# Fitting a minibinder to a charged helix and an exposed strand

How can a small protein grip a surface crowded with charge? On this YCII-related domain-containing protein from Rhodococcus, the site combined a helical face rich in acidic residues, a few arginines, small nonpolar patches and an exposed strand. Water already accommodates charged groups well, so a binder has to compensate for the water it displaces.

The target's sequence: MPHFLVHYTYSPSTADGRDRVRAEHRDWLREQIAQDRVVTAGPYPDDSGATIVAQGTDEADVRDLFADDPFVRDELVEAIAVQEWKPVLGALA

The starting minibinder, 64 residues long: MRVRIARGDRTFTFTRRGDALTVLVVERSPDTDRIVRITFTPDPETGALRVTVFRVSVRVLPEQ

Co-folded model of the target and the binder:
Amino acid sequence: MPHFLVHYTYSPSTADGRDRVRAEHRDWLREQIAQDRVVTAGPYPDDSGATIVAQGTDEADVRDLFADDPFVRDELVEAIAVQEWKPVLGALA
Amino acid sequence: MRVRIARGDRTFTFTRRGDALTVLVVERSPDTDRIVRITFTPDPETGALRVTVFRVSVRVLPEQ
Repeated sequence: MPHFLVHYTYSPSTADGRDRVRAEHRDWLREQIAQDRVVTAGPYPDDSGATIVAQGTDEADVRDLFADDPFVRDELVEAIAVQEWKPVLGALA
Repeated sequence: MRVRIARGDRTFTFTRRGDALTVLVVERSPDTDRIVRITFTPDPETGALRVTVFRVSVRVLPEQ
């Protein structure tokens, strides 16, 4: 299944909302990991965004999946970028 | 449980969490996803079906 890099951009103005919703967001991510739709995920240390490594049939499938994220539901994500990616070296290859 | 039905640039996704059913309608554009979230939840006190509709958009940035 193709891999995708999903980038979230965060605004500082939504930091409190992200704190409130983080537990639900992480539970949602764990569900996607259990279904092999997410490989790994993590926020940037400066709280400016996050990267999520996802799997899907195409970009549309991945965009549809992430529309269900509680962070997106609650308008806590400023922007999303989805980039198809092929891991050819390392643990994910 | 998740069931996805795509028709052109519009996708309907049905997700069940506990007693609640969520229908996500995603309309994709090159720079925006427009999302309608419809949740059907039984009211524990009355038994009536509560319907919640929420509309959001998220900006989509282009690939490099």

All structures and binding effects described here were computed, and none was measured. Each round compared a variant with the parent sequence, meaning the best design up to that point.

## Round 1

The series began with methionine in place of Ile35, a residue on the binder's fourth strand that rested against target Ala67. Predicted affinity fell sharply. The variant could not be placed reliably on the target; perhaps a long, flexible side chain fitted this spot less well than branched isoleucine.

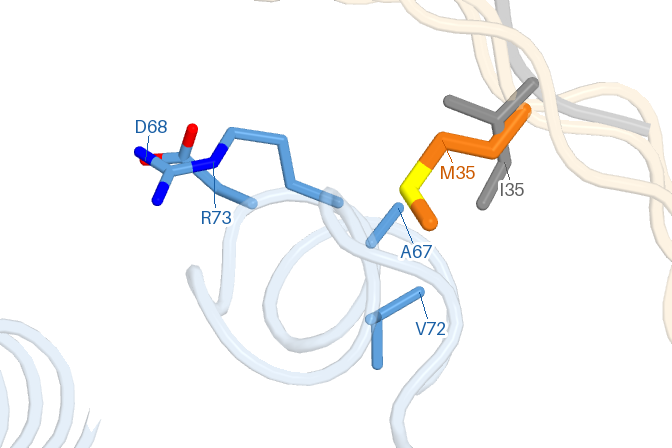
Methionine (new, orange) in place of Ile35 (old, gray), overlaid on the parent's pose near target Ala67 and Val72 (blue). Dashes in these pictures mark polar contacts in a single prediction; the description keeps to bonds found in a majority of the models.

## Round 2

Next came serine in place of Val56, which lay on the binder's fifth strand against target Glu75. This variant ranked higher and became the parent sequence. Serine touched target Arg73 as well as Glu75, binder Ser57 gained a backbone hydrogen bond to Glu75, and binder Val58 reached target Ala79. A small polar residue probably let the strand settle among these charges.

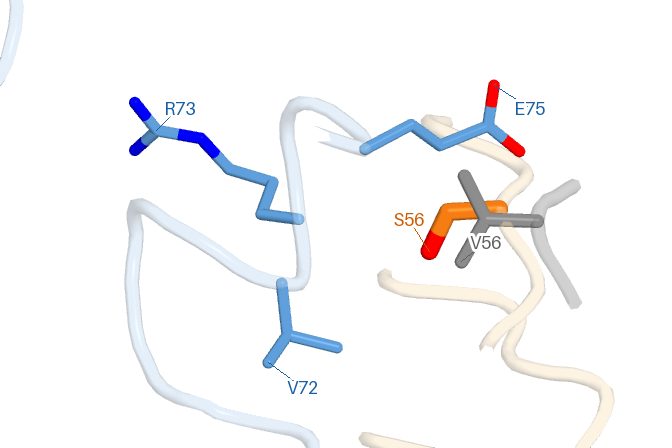
Serine in place of Val56, beside target Val72, Arg73 and Glu75.

## Round 3

The binder received histidine in place of both Arg4 and Arg17. The first had formed salt bridges with target Asp61 and Asp64, the second with target Glu31 and Asp68. Predicted binding was greatly reduced, and no dependable complex emerged. Histidine, shorter and mostly neutral, likely could not sustain those bridges, although either substitution might have been responsible.

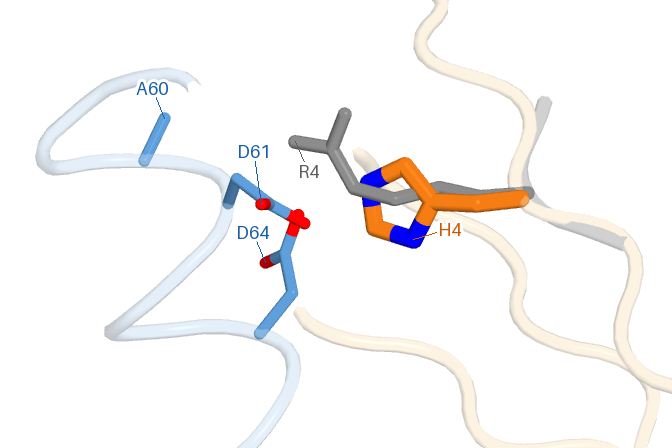
Histidine in place of Arg4, overlaid on the parent's pose near target Asp61 and Asp64.

## Round 4

Arginine in place of Val26 was paired with asparagine in place of Ser57. The valine had touched target Asp64, and the serine had made a backbone hydrogen bond to target Glu75. The variant ranked far lower, with its placement uncertain. Arginine may have crowded the helix despite its complementary charge, but its effect was not isolated.

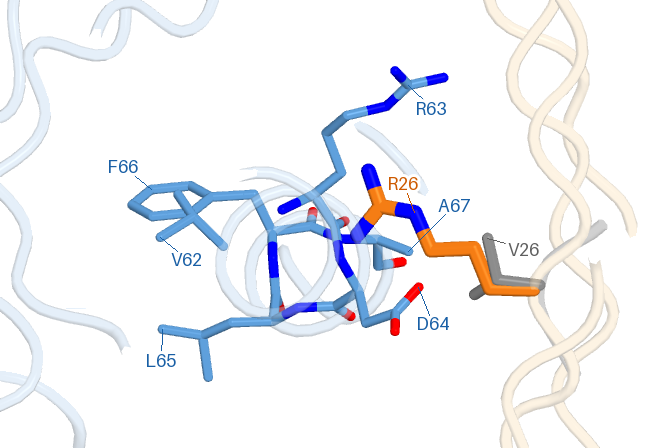
Arginine in place of Val26, overlaid on the parent's pose near target Arg63, Asp64 and Ala67.

## Round 5

In the binder's tail, histidine in place of Glu63 changed a residue that sat near another acid, target Glu59. Predicted binding was essentially unchanged, so the parent sequence stayed. Histidine hydrogen-bonded to the backbone of target Val82 and touched Gln83. Neither these contacts nor the removal of a like charge brought an evident benefit.

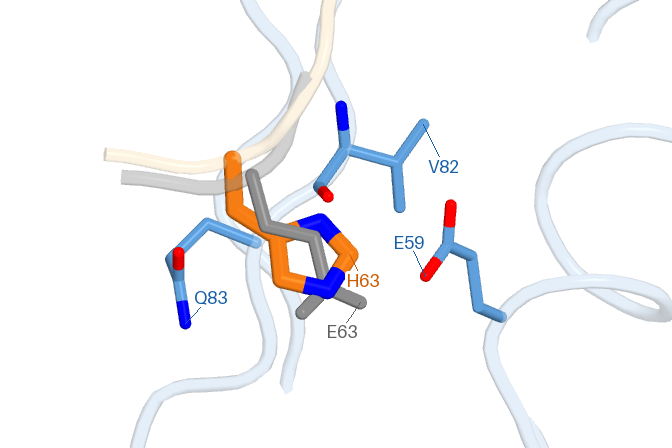
Histidine in place of Glu63, with target Glu59, Val82 and Gln83.

## Round 6

This round combined arginine in place of Phe54, which had only grazed target Arg73, with isoleucine in place of Glu63, still near target Glu59. The modelled interaction got stronger, and both were carried forward. Arg54 formed a salt bridge with target Asp74 while lying against the similarly charged Arg73, and Ile63 contacted target Ala81, Val82 and Gln83. The bridge, the tail packing or both could have helped.

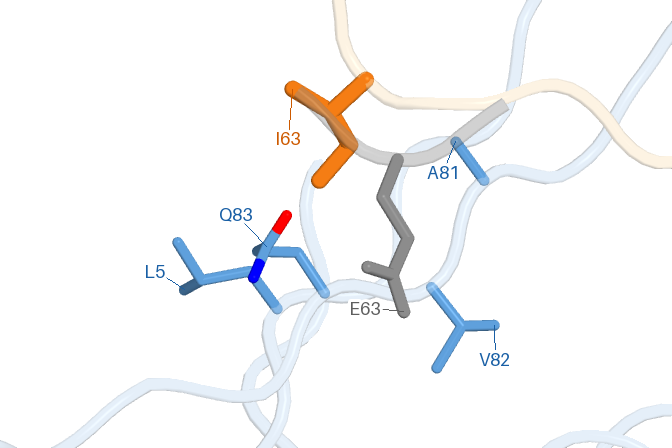
Isoleucine in place of Glu63 near target Ala81, Val82 and Gln83, with the parent overlaid on the variant's pose.

## Round 7

On the binder's third strand, arginine in place of Leu24 altered a contact with target Ala67 and Asp68. The variant was predicted to bind more weakly. Arginine bridged to target Asp64 and Asp68 but left Ala67, and among other shifts binder Thr11 lost its hydrogen bond to Asp64. The new bridges apparently did not repay the disturbance to existing contacts.

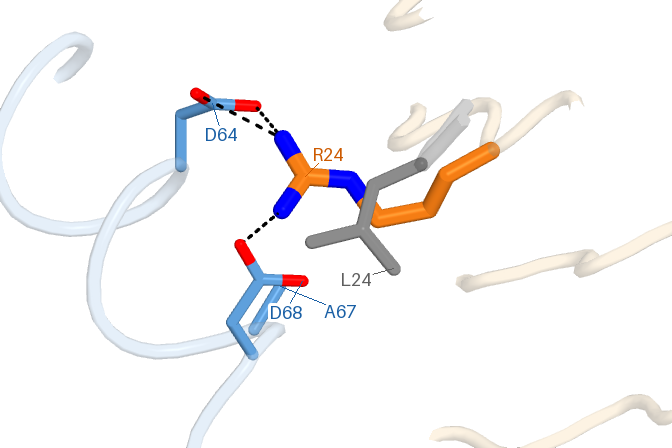
Arginine in place of Leu24, with target Asp64, Ala67 and Asp68.

## Round 8

The tail then received histidine in place of Ile63, which had lain along target Ala81, Val82 and Gln83. Predicted affinity rose, and histidine was kept. It traded that packing for a hydrogen bond to target Glu59. In round 5, histidine had found different partners and only matched glutamate, so its value may have depended on the surrounding sequence and the residue it replaced.

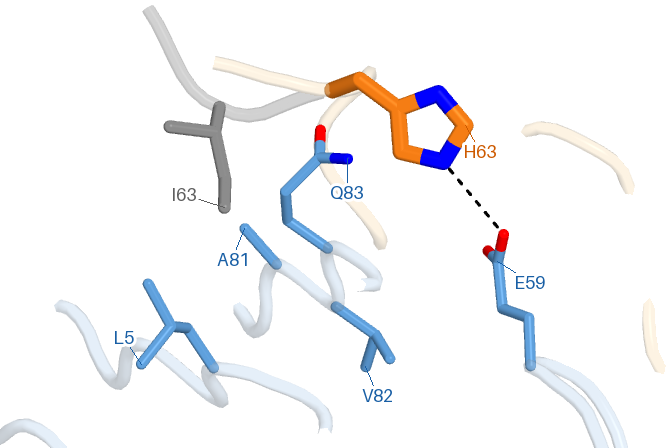
Histidine in place of Ile63, with target Glu59, Ala81, Val82 and Gln83.

## Round 9

Tyrosine was tried in place of Arg28, which had leaned on target Ala60 and Arg63 and formed a salt bridge with Asp64. The modelled interaction got much weaker. Tyrosine offered only a hydrogen bond to Asp64. Binder Arg4 also lost its bridge to target Asp61, and binder Ser29 its backbone hydrogen bond to target Arg63, suggesting that Arg28 had supported a wider network.

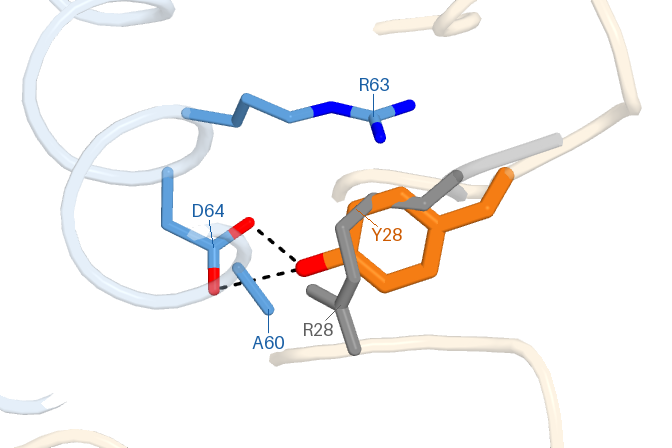
Tyrosine in place of Arg28, with target Ala60, Arg63 and Asp64.

## Round 10

Two substitutions came together: valine in place of Ile35, which touched target Ala67, and arginine in place of Val60, which touched target Arg63. Predicted affinity fell steeply, leaving no trustworthy arrangement to inspect. Valine may have underfilled the space, or the new arginine may have been repelled by the target's.

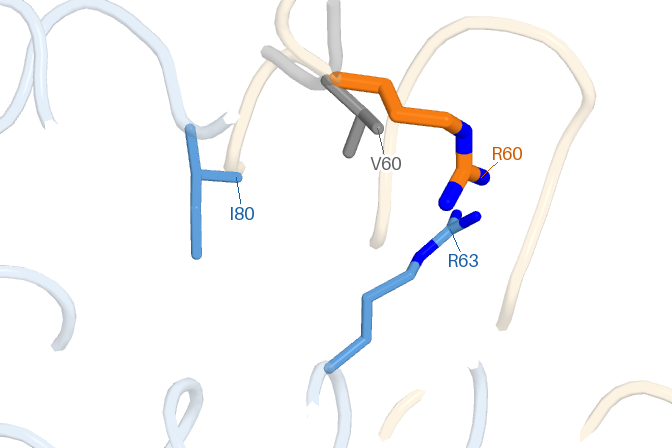
Arginine in place of Val60, overlaid on the parent's pose near target Arg63 and Ile80.

## Round 11

Glutamate in place of Arg17 accompanied tyrosine in place of Arg59. Binder Arg17 had bridged to target Glu31 and Asp68. Binder Arg59 had bridged to target Glu78, touched Ala79 and paired backbones with Ile80. This variant ranked far lower, and its binding geometry was unresolved. Both substitutions removed positive charge facing acids, a plausible cost that could not be divided between them.

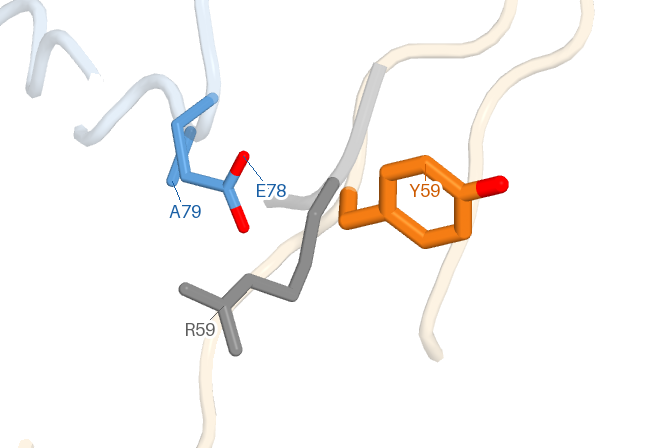
Tyrosine in place of Arg59, overlaid on the parent's pose near target Glu78 and Ala79.

## Round 12

Here the binder carried valine in place of Leu24, which met target Ala67 and Asp68, and lysine in place of Arg54, which touched target Arg73 and bridged to Asp74. Predicted binding was reduced. Both new residues kept those partners, so the contacts did not explain the decline.

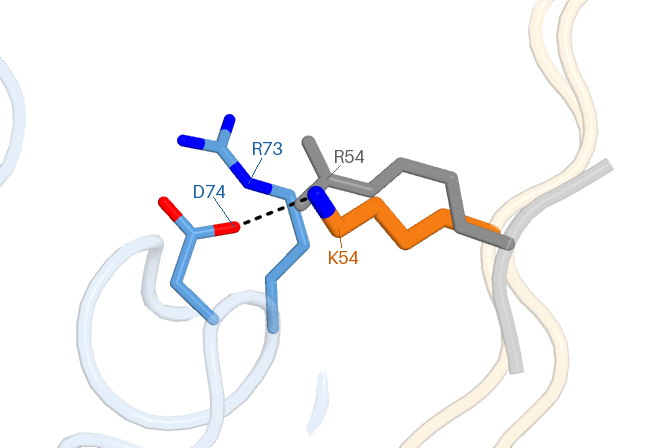
Lysine in place of Arg54, with target Arg73 and Asp74.

## Round 13

Lysine in place of Arg4 came with alanine in place of His63. The arginine had rested on target Asp61 and bridged to both Asp61 and Asp64; the histidine had hydrogen-bonded to target Glu59. Predicted to bind more tightly, this variant became the parent sequence. Lysine kept both bridges and shifted its packing to Asp64, while alanine touched target Gln83. Retaining the charge probably mattered, but neither substitution could be credited alone.

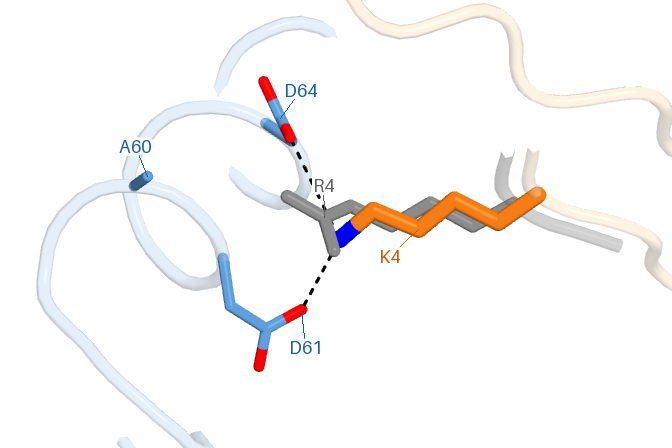
Lysine in place of Arg4, with target Ala60, Asp61 and Asp64.

## Round 14

Aspartate in place of Ser29 changed a binder residue that made a backbone hydrogen bond to target Arg63. Predicted affinity fell. Aspartate found no lasting partner, and although binder Arg28 and Val60 gained contacts, binder Val26 came away from target Asp64 and Ala67. The third strand seemed to have shifted into a poorer fit.

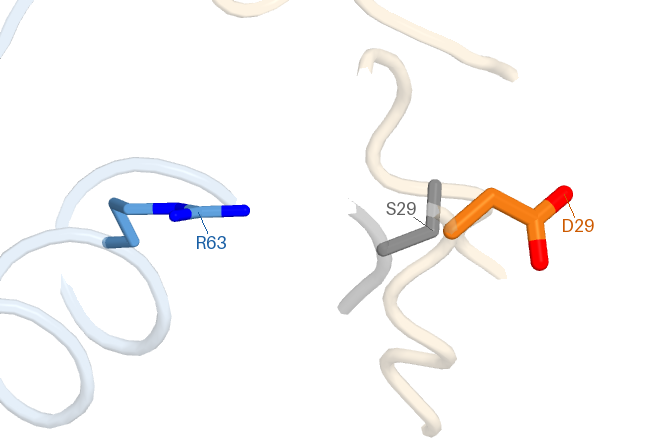
Aspartate in place of Ser29, with target Arg63.

## Round 15

Tryptophan was tested in place of Arg59, the binder's link to target Glu78, Ala79 and the Ile80 backbone. The variant was predicted to bind far more weakly, and its position on the target was unclear. Like tyrosine earlier, tryptophan could not form the salt bridge, and its bulk may have hindered strand pairing.

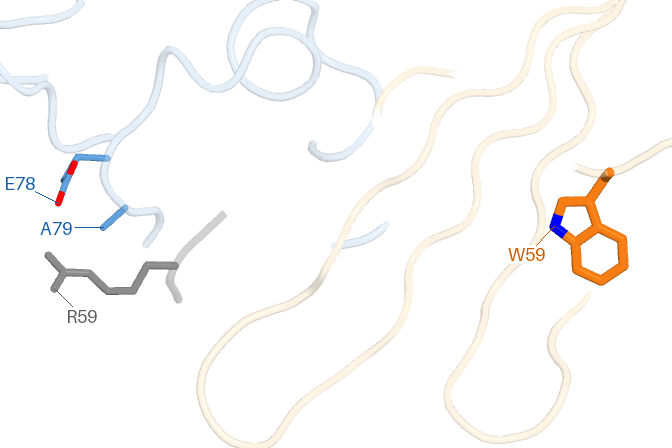
Tryptophan in place of Arg59, overlaid on the parent's pose near target Glu78 and Ala79.

## Round 16

The next pair was glutamine in place of Ser56, which touched target Arg73 and Glu75, and isoleucine in place of Ala63, which touched target Gln83. Predicted binding was severely reduced. Glutamine hydrogen-bonded to the backbone of target Val72, and isoleucine spread across target His7 and Ala81 through Gln83. However, binder Val26, Arg37 and Ser57 lost their respective links to target Ala67, Asp68 and Glu75. Since isoleucine had been tolerated in round 6, glutamine was the likelier cause, though unproven.

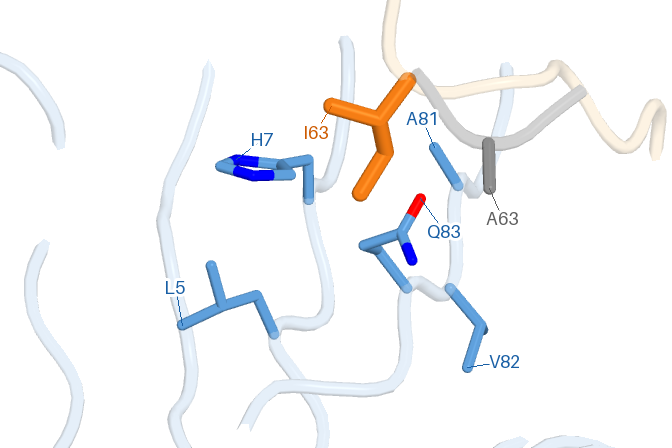
Isoleucine in place of Ala63, with target His7, Ala81, Val82 and Gln83.

## Round 17

Tyrosine in place of Val26 was combined with glutamate in place of Leu61. The valine had sat against target Asp64 and Ala67; the leucine had touched target Ala79 and paired backbones with Ile80. The variant ranked far lower and gave no convincing complex. Crowding at the helix or a charge on the nonpolar strand patch could each have contributed.

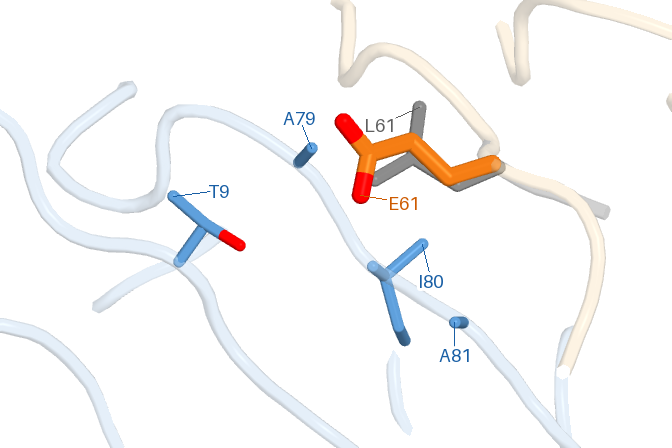
Glutamate in place of Leu61, with target Thr9, Ala79, Ile80 and Ala81.

## What the predictions favored

The best design came from round 13 and ranked far higher than the start, differing from it by Lys4, Arg54, Ser56 and Ala63. Its interface was predicted with confidence.

Its sequence: MRVKIARGDRTFTFTRRGDALTVLVVERSPDTDRIVRITFTPDPETGALRVTVRRSSVRVLPAQ

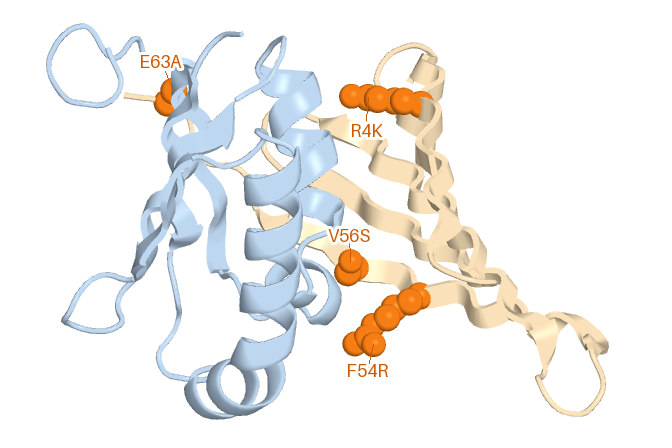
The final complex, with the target pale blue, the binder pale orange and side chains that differ from the start as orange spheres.

The predictions favored positive side chains at binder positions 4, 17, 28, 37, 54 and 59, each paired with a target acid. Between them, binder Leu24, Val26 and Ile35 supplied branched nonpolar side chains around target Ala67. Along the target's strand, binder Val58 and Leu61 provided nonpolar packing, and the backbones of binder residues 59 and 61 paired with target Ile80. Serine suited binder positions 29 and 56, whereas position 63 accepted several chemistries with no simple rule.

The changes to avoid, some tested only in pairs, were aromatic or acidic replacements for the bridging arginines, bulk at binder positions 26 and 56, reshaping of Ile35, and charge at positions 24, 29, 60 and 61. Overall, the predictions favored a binder that met the target's acids with positive charge while keeping its compact nonpolar patch and backbone pairing intact.